An aspartate in a helix of the target, a bacterial DUF86 domain-containing protein, is the most distinctive residue of this site: the starting antibody Fv packs against it, hydrogen bonds to it and pairs with its charge. Every structure and binding outcome here comes from computation, with none measured by experiment.

Target sequence: MDKNIVYLRHILLATGKINEYVNRGGRKLFDKDTAIQDALIKQIEIIGEATRKISEEFKKDYPGVPWKKMVGMRDKLVHDYMGVDLEAVWKTAVEDIPELKKLIEKVLENLTPGT

Starting Fv: VH: DVQLQESGPSLVKPSQTLSLTCSVTGDTIRYAYISWIRKFPGNRLEYMGYVRRSGGTYYNPSLKSRISITRDTSKNQYYLDLNSVTTEDTATYYCANLALAYWGQGTLVTVSA VL: DIVLTQSPATLSVTPGNSVSLSCRASQSISNYLHWYQQKSHESPRLLIKYASQSLSGIPSRFRGRGRGTRFRLSINSVETEDFGMYFCQQSTSFPLTFGGGTKLEIK

Numbering runs sequentially along each chain, and residues without a heavy-chain or light-chain label belong to the target. Heavy-chain CDR-H2 meets the aspartate, Asp61, while CDR-H1 lies against Tyr62 and the helix carrying Lys106. CDR-H3 and the light chain face the C-terminal tail, Leu111 to Thr115. Each trial is compared with the template, the best design so far.

Trial 1 makes the swaps heavy-chain Ile29Arg + Asn97Ser, and the predicted outcome for binding is a large decline. In the template, heavy-chain Ile29 of CDR-H1 packs against Tyr62, Val65, Leu103, Lys106 and Val107, whereas heavy-chain Asn97 of CDR-H3 only grazes Asn110. The variant cannot be placed reliably on the target. A likely cause is the positive charge brought into a mostly nonpolar patch next to a lysine.

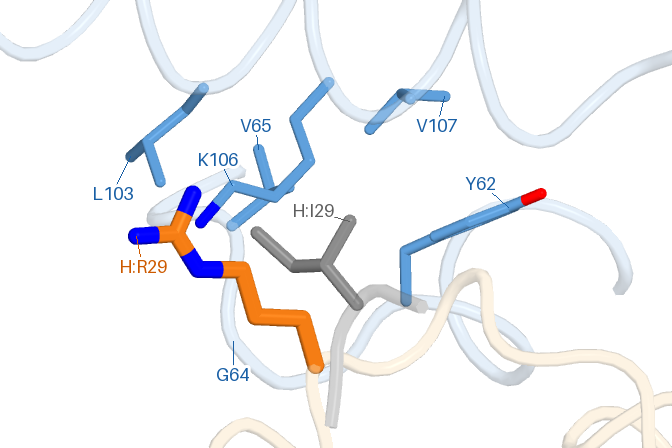
Heavy-chain Ile29Arg, overlaid on the template pose near Tyr62, Leu103, Lys106 and Val107, with the old side chain gray, the new one orange and target residues blue. These views use one predicted model apiece and draw its polar contacts as dashes; the text goes by what most predictions agree on, which may be fewer bonds.

Trial 2 evaluates heavy-chain Arg53His + Leu98Gln, which hurts predicted binding. Heavy-chain Arg53 of CDR-H2 lies against Asp61 and Pro63, and heavy-chain Leu98 of CDR-H3 against Thr115. The variant's position is uncertain, so the cost cannot be divided between the shorter histidine and the more polar glutamine.

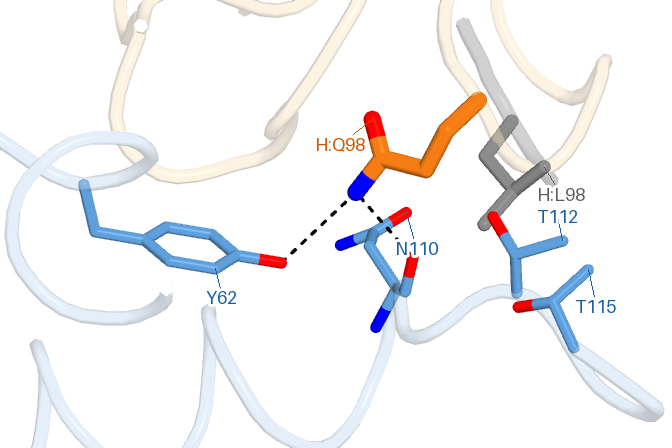
Heavy-chain Leu98Gln with Tyr62, Asn110, Thr112 and Thr115.

In trial 3, heavy-chain Ile29Gln + Arg52Lys strongly destabilizes the modelled complex, leaving no dependable binding geometry. Glutamine brings a polar amide to the isoleucine's hydrophobic patch. Heavy-chain Arg52 forms a salt bridge with Asp61, and lysine keeps the charge but lacks the flat guanidinium group that suits a carboxylate. Either swap could be responsible.

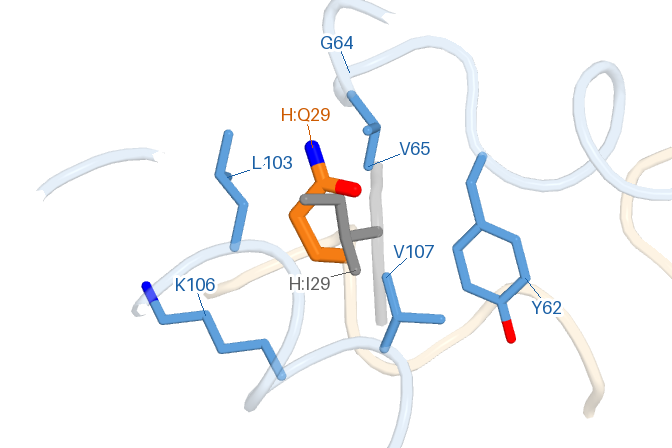
Heavy-chain Ile29Gln with Tyr62, Val65, Leu103, Lys106 and Val107.

Introduced in trial 4, heavy-chain Arg53Tyr + Leu98Phe produces essentially no net change in predicted binding. The tyrosine packs against Asp61 and Pro63 as the arginine does, and the phenylalanine rests on Leu111 instead of Thr115. Heavy-chain position 53 thus appears able to pack without a charge, at least in this pairing. The template is retained.

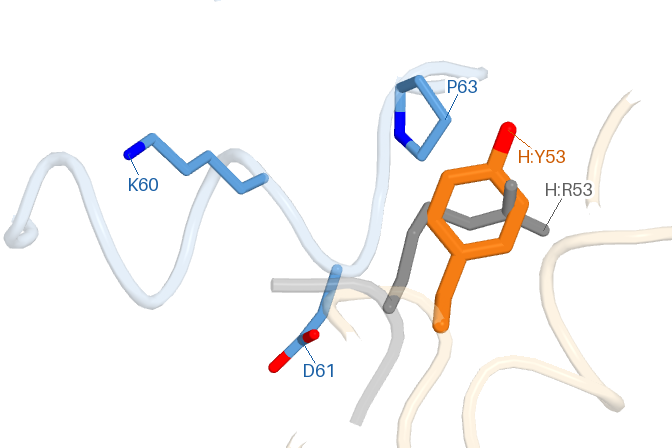
Heavy-chain Arg53Tyr with Lys60, Asp61 and Pro63.

In trial 5, the outcome of heavy-chain Arg52Lys + Arg53Thr + light-chain Tyr50Gly for target engagement is a predicted loss. Both arginines facing Asp61 are replaced, and glycine removes the CDR-L2 ring that lies against Pro113. No credible arrangement emerges, and the damage could arise on either side of the interface.

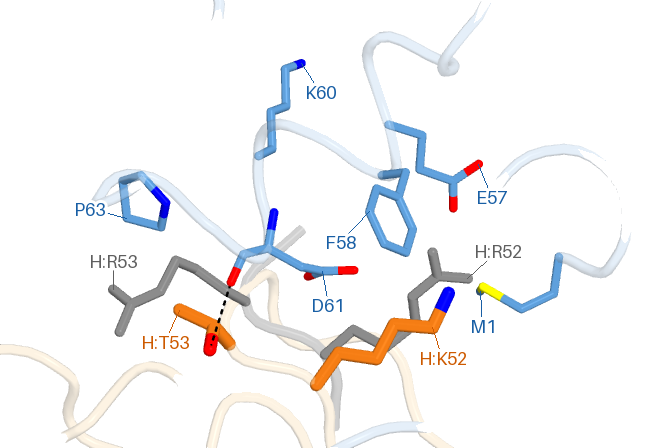
Heavy-chain Arg52Lys + Arg53Thr with Glu57, Lys60, Asp61 and Pro63.

Trial 6 introduces heavy-chain Arg52Tyr + light-chain Tyr32Phe + Phe94Tyr, and predicted binding declines steeply. The light-chain swaps remove a hydroxyl from the ring on Pro113 and add one to the ring on Thr115. Losing the charged partner of Asp61 is the more drastic change and the likelier cause, although the model settles on no clear pose.

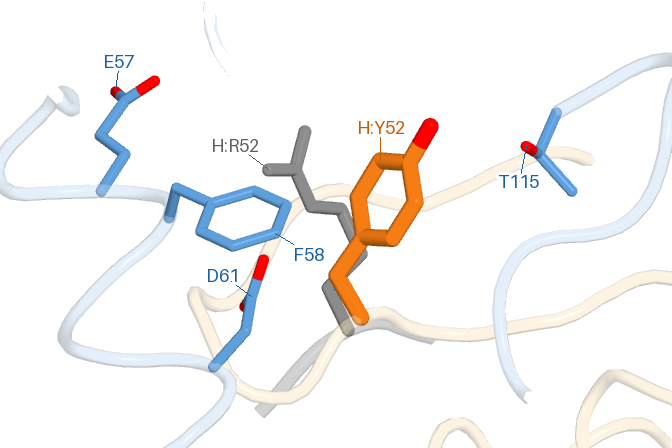
Heavy-chain Arg52Tyr, overlaid on the template pose near Glu57, Phe58 and Asp61.

Trial 7 tests heavy-chain Arg52Tyr + light-chain Ser93Thr, which badly hurts predicted binding. The Fv again lacks a trustworthy placement. Light-chain Ser93 of CDR-L3 has no persistent target contact and its swap is conservative, which strengthens the inference that the salt bridge to Asp61 matters.

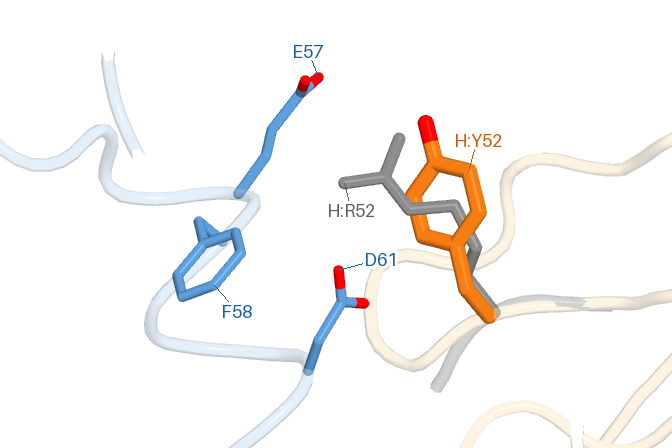
Heavy-chain Arg52Tyr, superimposed on the template pose beside Glu57, Phe58 and Asp61.

In trial 8, heavy-chain Thr28Phe + Ala99Glu + light-chain Tyr32Met greatly destabilizes the computed complex. Heavy-chain Thr28 and Ala99 only brush Gly64 and Thr112, respectively, and light-chain Tyr32 of CDR-L1 packs against Pro113. The larger heavy-chain residues may crowd the target, and methionine offers the proline no ring, but the geometry is too uncertain to separate these effects.

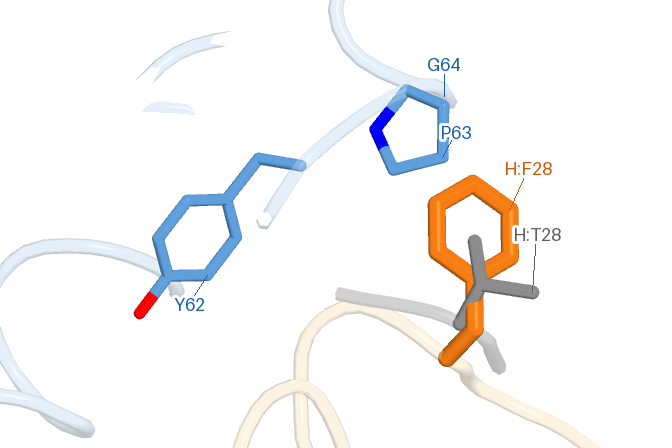
Heavy-chain Thr28Phe with Tyr62, Pro63 and Gly64.

Introduced in trial 9, heavy-chain Ser54Asp + light-chain Tyr50Thr produces a large loss in predicted binding, with no well-defined pose. Heavy-chain Ser54 hydrogen bonds to Asp61 through both backbone and side chain. An aspartate here would plausibly be repelled by Asp61 and nearby Glu57. The threonine also gives up the ring against Pro113, with an unknown share in the result.

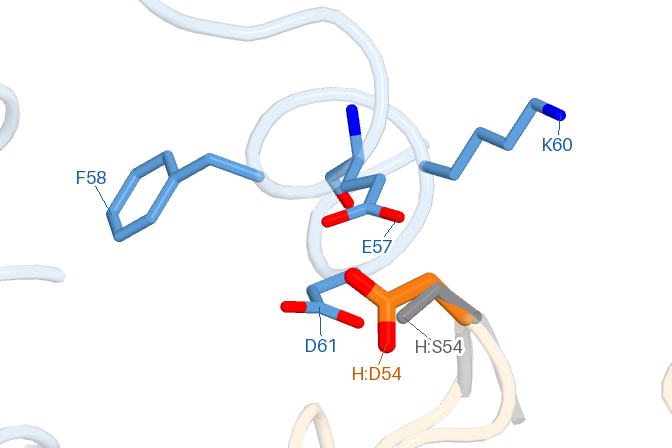
Heavy-chain Ser54Asp, overlaid on the template pose near Glu57, Lys60 and Asp61.

In trial 10, the outcome of heavy-chain Arg30Tyr + Tyr33Lys + Leu98Ala is a large predicted improvement in target engagement. Heavy-chain position 30 skims Asn110 before and after. Heavy-chain Lys33 hydrogen bonds to Thr112, where the tyrosine only grazes Tyr62, Asn110 and Leu111. Heavy-chain Ala98 gives up the leucine's contact with Thr115, but packs against Asn110 and forms a backbone hydrogen bond to Thr112. Heavy-chain Ala99 now packs against Asn110 too. Reduced bulk may let CDR-H3 settle closer to the start of the tail, though no swap can be credited alone. This variant becomes the template.

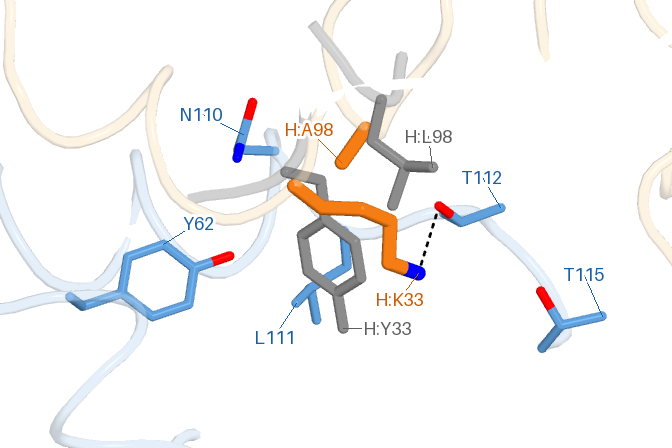
Heavy-chain Leu98Ala + Tyr33Lys with Asn110, Leu111, Thr112 and Thr115.

Trial 11 makes the swaps heavy-chain Ala101Lys + light-chain Tyr50Arg, and the predicted outcome is an improvement. Heavy-chain position 101 has no lasting target contact in either form, and light-chain Arg50 only brushes Pro113, where the tyrosine packs against it. Heavy-chain Ile29 picks up packing against Leu103. These contacts do little to explain the gain, but suggest that the CDR-L2 ring is dispensable. Both swaps enter the template.

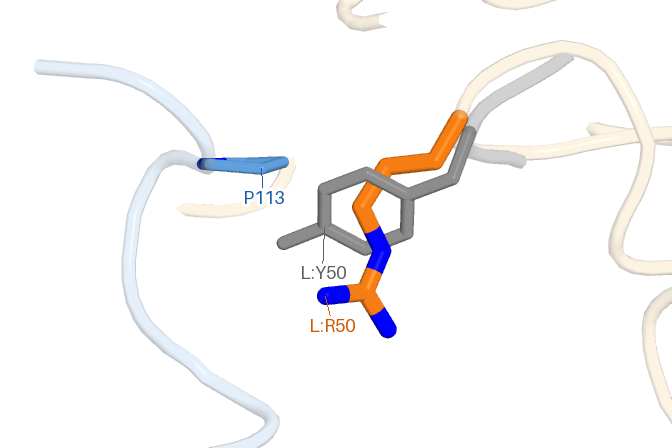
Light-chain Tyr50Arg with Pro113.

Trial 12 evaluates heavy-chain Tyr30His + Arg53Phe, which hurts predicted binding severely. The histidine hydrogen bonds to Asn110, whereas the tyrosine lightly touches Lys106 and Asn110. The phenylalanine preserves packing against Asp61 and Pro63, but heavy-chain Ser54 loses its packing against Glu57. The contacts do not account for so large a drop.

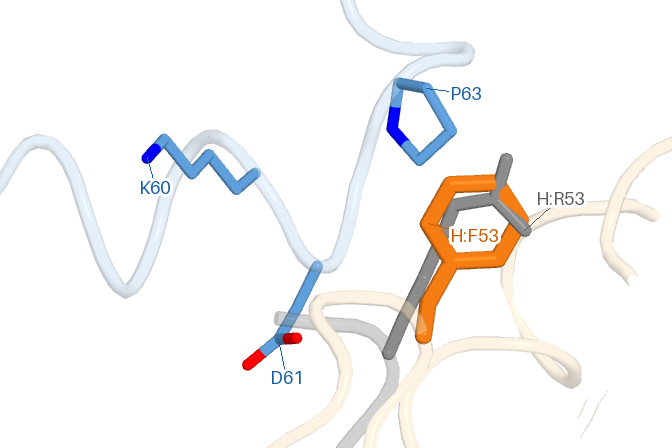
Heavy-chain Arg53Phe with Lys60, Asp61 and Pro63.

In trial 13, heavy-chain Ile29Val + Asn97Val sharply destabilizes the modelled complex. Heavy-chain Val29 keeps Tyr62, Lys106 and Val107, but loses Leu103 and the isoleucine's packing and backbone hydrogen bond with Asn110. Heavy-chain Asn97 hydrogen bonds to Asn110 in this template, which a valine side chain cannot do. Heavy-chain Ala98 loses its bond to Thr112, and heavy-chain Ala99 its packing and backbone bond with Asn110. New packing of heavy-chain Tyr30 on Asn110 and heavy-chain Ala99 on Thr112 apparently cannot offset the disrupted network.

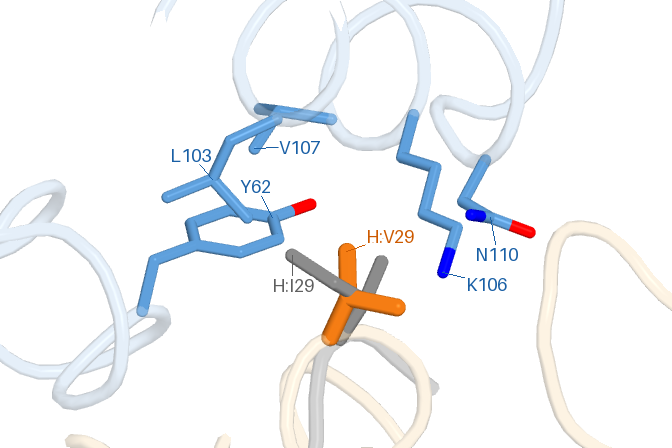
Heavy-chain Ile29Val with Tyr62, Leu103, Lys106, Val107 and Asn110.

Introduced in trial 14, heavy-chain Ile29Leu + light-chain Ser91Glu produces a major loss in predicted binding. Of the isoleucine's partners, leucine retains only Lys106, suggesting that shape matters as well as hydrophobicity. Light-chain Ser91 of CDR-L3 hydrogen bonds to the backbone of Pro113, whereas the glutamate merely packs against Thr112 and Pro113. The backbone bonds of heavy-chain Ala98 and Ala99 disappear again.

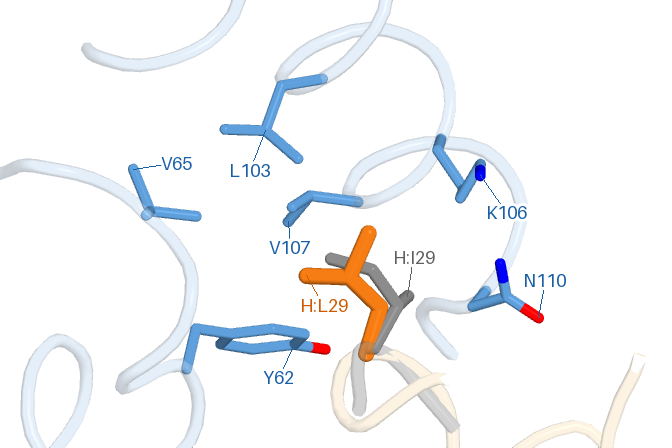
Heavy-chain Ile29Leu with Tyr62, Leu103, Lys106, Val107 and Asn110.

In trial 15, the outcome of light-chain Ser91Asn + Thr92Gly for target engagement is a large predicted loss. The asparagine keeps the hydrogen bond to the Pro113 backbone. The glycine loses the threonine's slight contact with Gly114 and Thr115, and light-chain Tyr32 no longer packs against Gly114. Extra bulk at the first position or flexibility at the second may unsettle the fit to the tail, but the visible changes are modest for such a decline.

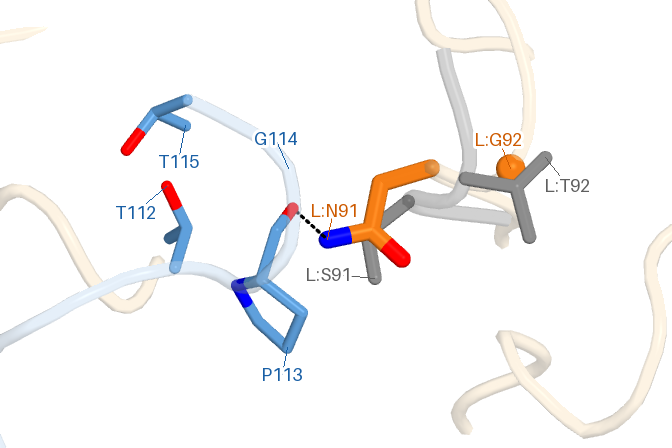
Light-chain Ser91Asn + Thr92Gly with Thr112, Pro113, Gly114 and Thr115.

Trial 16 introduces heavy-chain Asn97Leu + light-chain Tyr32Gln, and predicted binding declines sharply. Leucine forfeits the hydrogen bond to Asn110, and glutamine only grazes Pro113, where the tyrosine covers Pro113 and Gly114. Heavy-chain Ile29 also loses packing against Asn110, heavy-chain Ser54 its packing against Glu57, and heavy-chain Ala98 its bond to Thr112. The spread of these losses suggests a loosening of the whole interface.

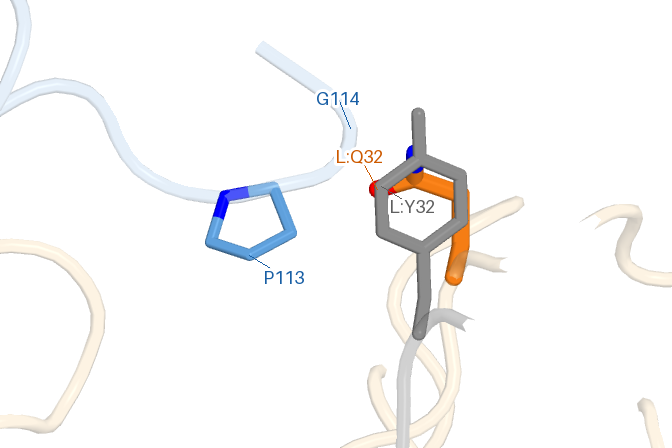
Light-chain Tyr32Gln with Pro113 and Gly114.

Trial 17 tests heavy-chain Tyr31Gly + light-chain Gln53Glu, which helps predicted binding. Neither position holds a stable target contact before or after. Elsewhere, heavy-chain Arg53 gains a hydrogen bond to the Asp61 backbone and heavy-chain Ser54 packs against Lys60, while heavy-chain Ile29 loses Leu103. The benefit is probably indirect, perhaps a small adjustment of the heavy-chain loops. Both swaps are carried forward.

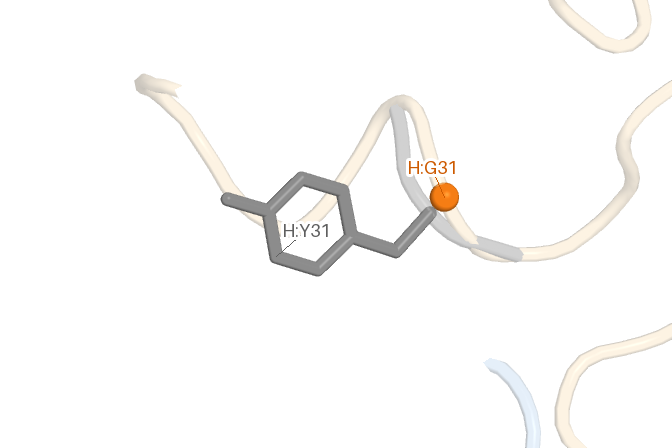
Heavy-chain Tyr31Gly, with no target residue near enough to be drawn.

In trial 18, heavy-chain Ile29Lys + light-chain Tyr32Phe strongly destabilizes the predicted complex, and no reliable pose remains. Lysine puts a positive charge where the isoleucine packs against Tyr62, Lys106 and Asn110, a likely mismatch. Phenylalanine keeps the ring that faces Pro113 and Gly114 but drops its hydroxyl, at a cost that cannot be separated out.

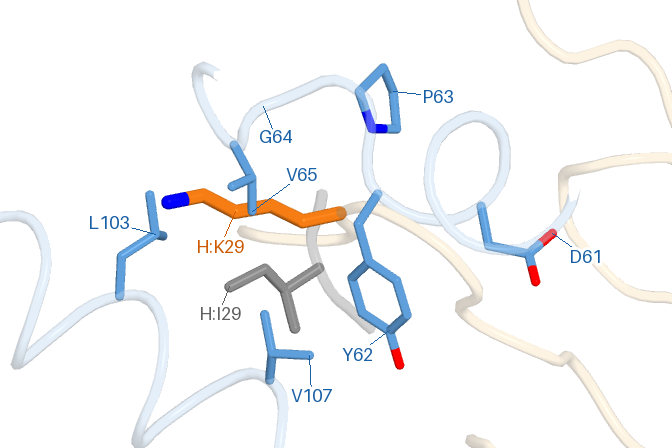
Heavy-chain Ile29Lys, overlaid on the template pose near Tyr62, Val65, Leu103 and Val107.

The best design overall is the variant from trial 17, carrying heavy-chain Arg30Tyr + Tyr31Gly + Tyr33Lys + Leu98Ala + Ala101Lys and light-chain Tyr50Arg + Gln53Glu. It is predicted to bind far better than the starting Fv, and its interface is modelled with confidence.

Final Fv: VH: DVQLQESGPSLVKPSQTLSLTCSVTGDTIYGAKISWIRKFPGNRLEYMGYVRRSGGTYYNPSLKSRISITRDTSKNQYYLDLNSVTTEDTATYYCANAALKYWGQGTLVTVSA VL: DIVLTQSPATLSVTPGNSVSLSCRASQSISNYLHWYQQKSHESPRLLIKRASESLSGIPSRFRGRGRGTRFRLSINSVETEDFGMYFCQQSTSFPLTFGGGTKLEIK

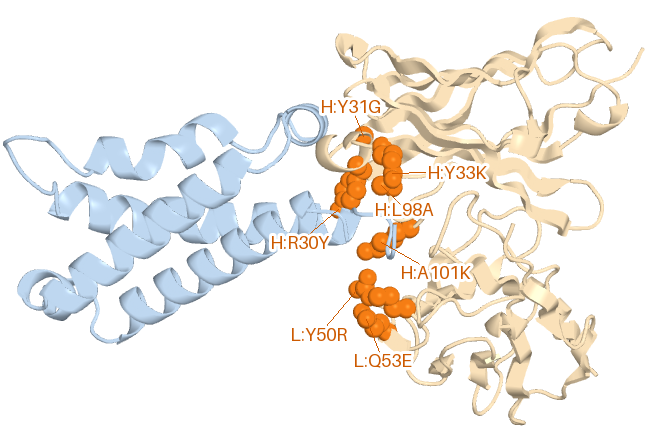
The whole final complex, with the target pale blue, the binder pale orange and side chains that differ from the start as orange spheres.

Because the swaps are always tested in combination, the preferences at individual positions are inferences. Around Asp61, the predictions favor heavy-chain Arg52 for the salt bridge, a small hydrogen-bonding serine at heavy-chain 54, and arginine at heavy-chain 53, where tyrosine also appears tolerated. Between Tyr62 and Lys106 they favor isoleucine at heavy-chain 29, since every variant with a charged, polar, smaller or differently branched replacement fares far worse. Nearby, heavy-chain Asp27 pairs with Lys106 and heavy-chain Ala32 packs against Asp61 and Tyr62, though neither is varied.

At Asn110 and Thr112, the predictions favor hydrogen-bonding side chains at heavy-chain Asn97 and Lys33, with small alanines at heavy-chain 98 and 99 whose backbones bond to the target. Along the rest of the tail they favor light-chain Tyr32 on Pro113 and Gly114, a compact light-chain Ser91 bonded to the Pro113 backbone, and light-chain His34 and Phe94 against Pro113 and Thr115. They disfavor replacing the arginine that pairs with Asp61, setting an acid beside that aspartate, altering the CDR-H1 isoleucine, or putting a nonpolar side chain in place of the asparagine that bonds to Asn110.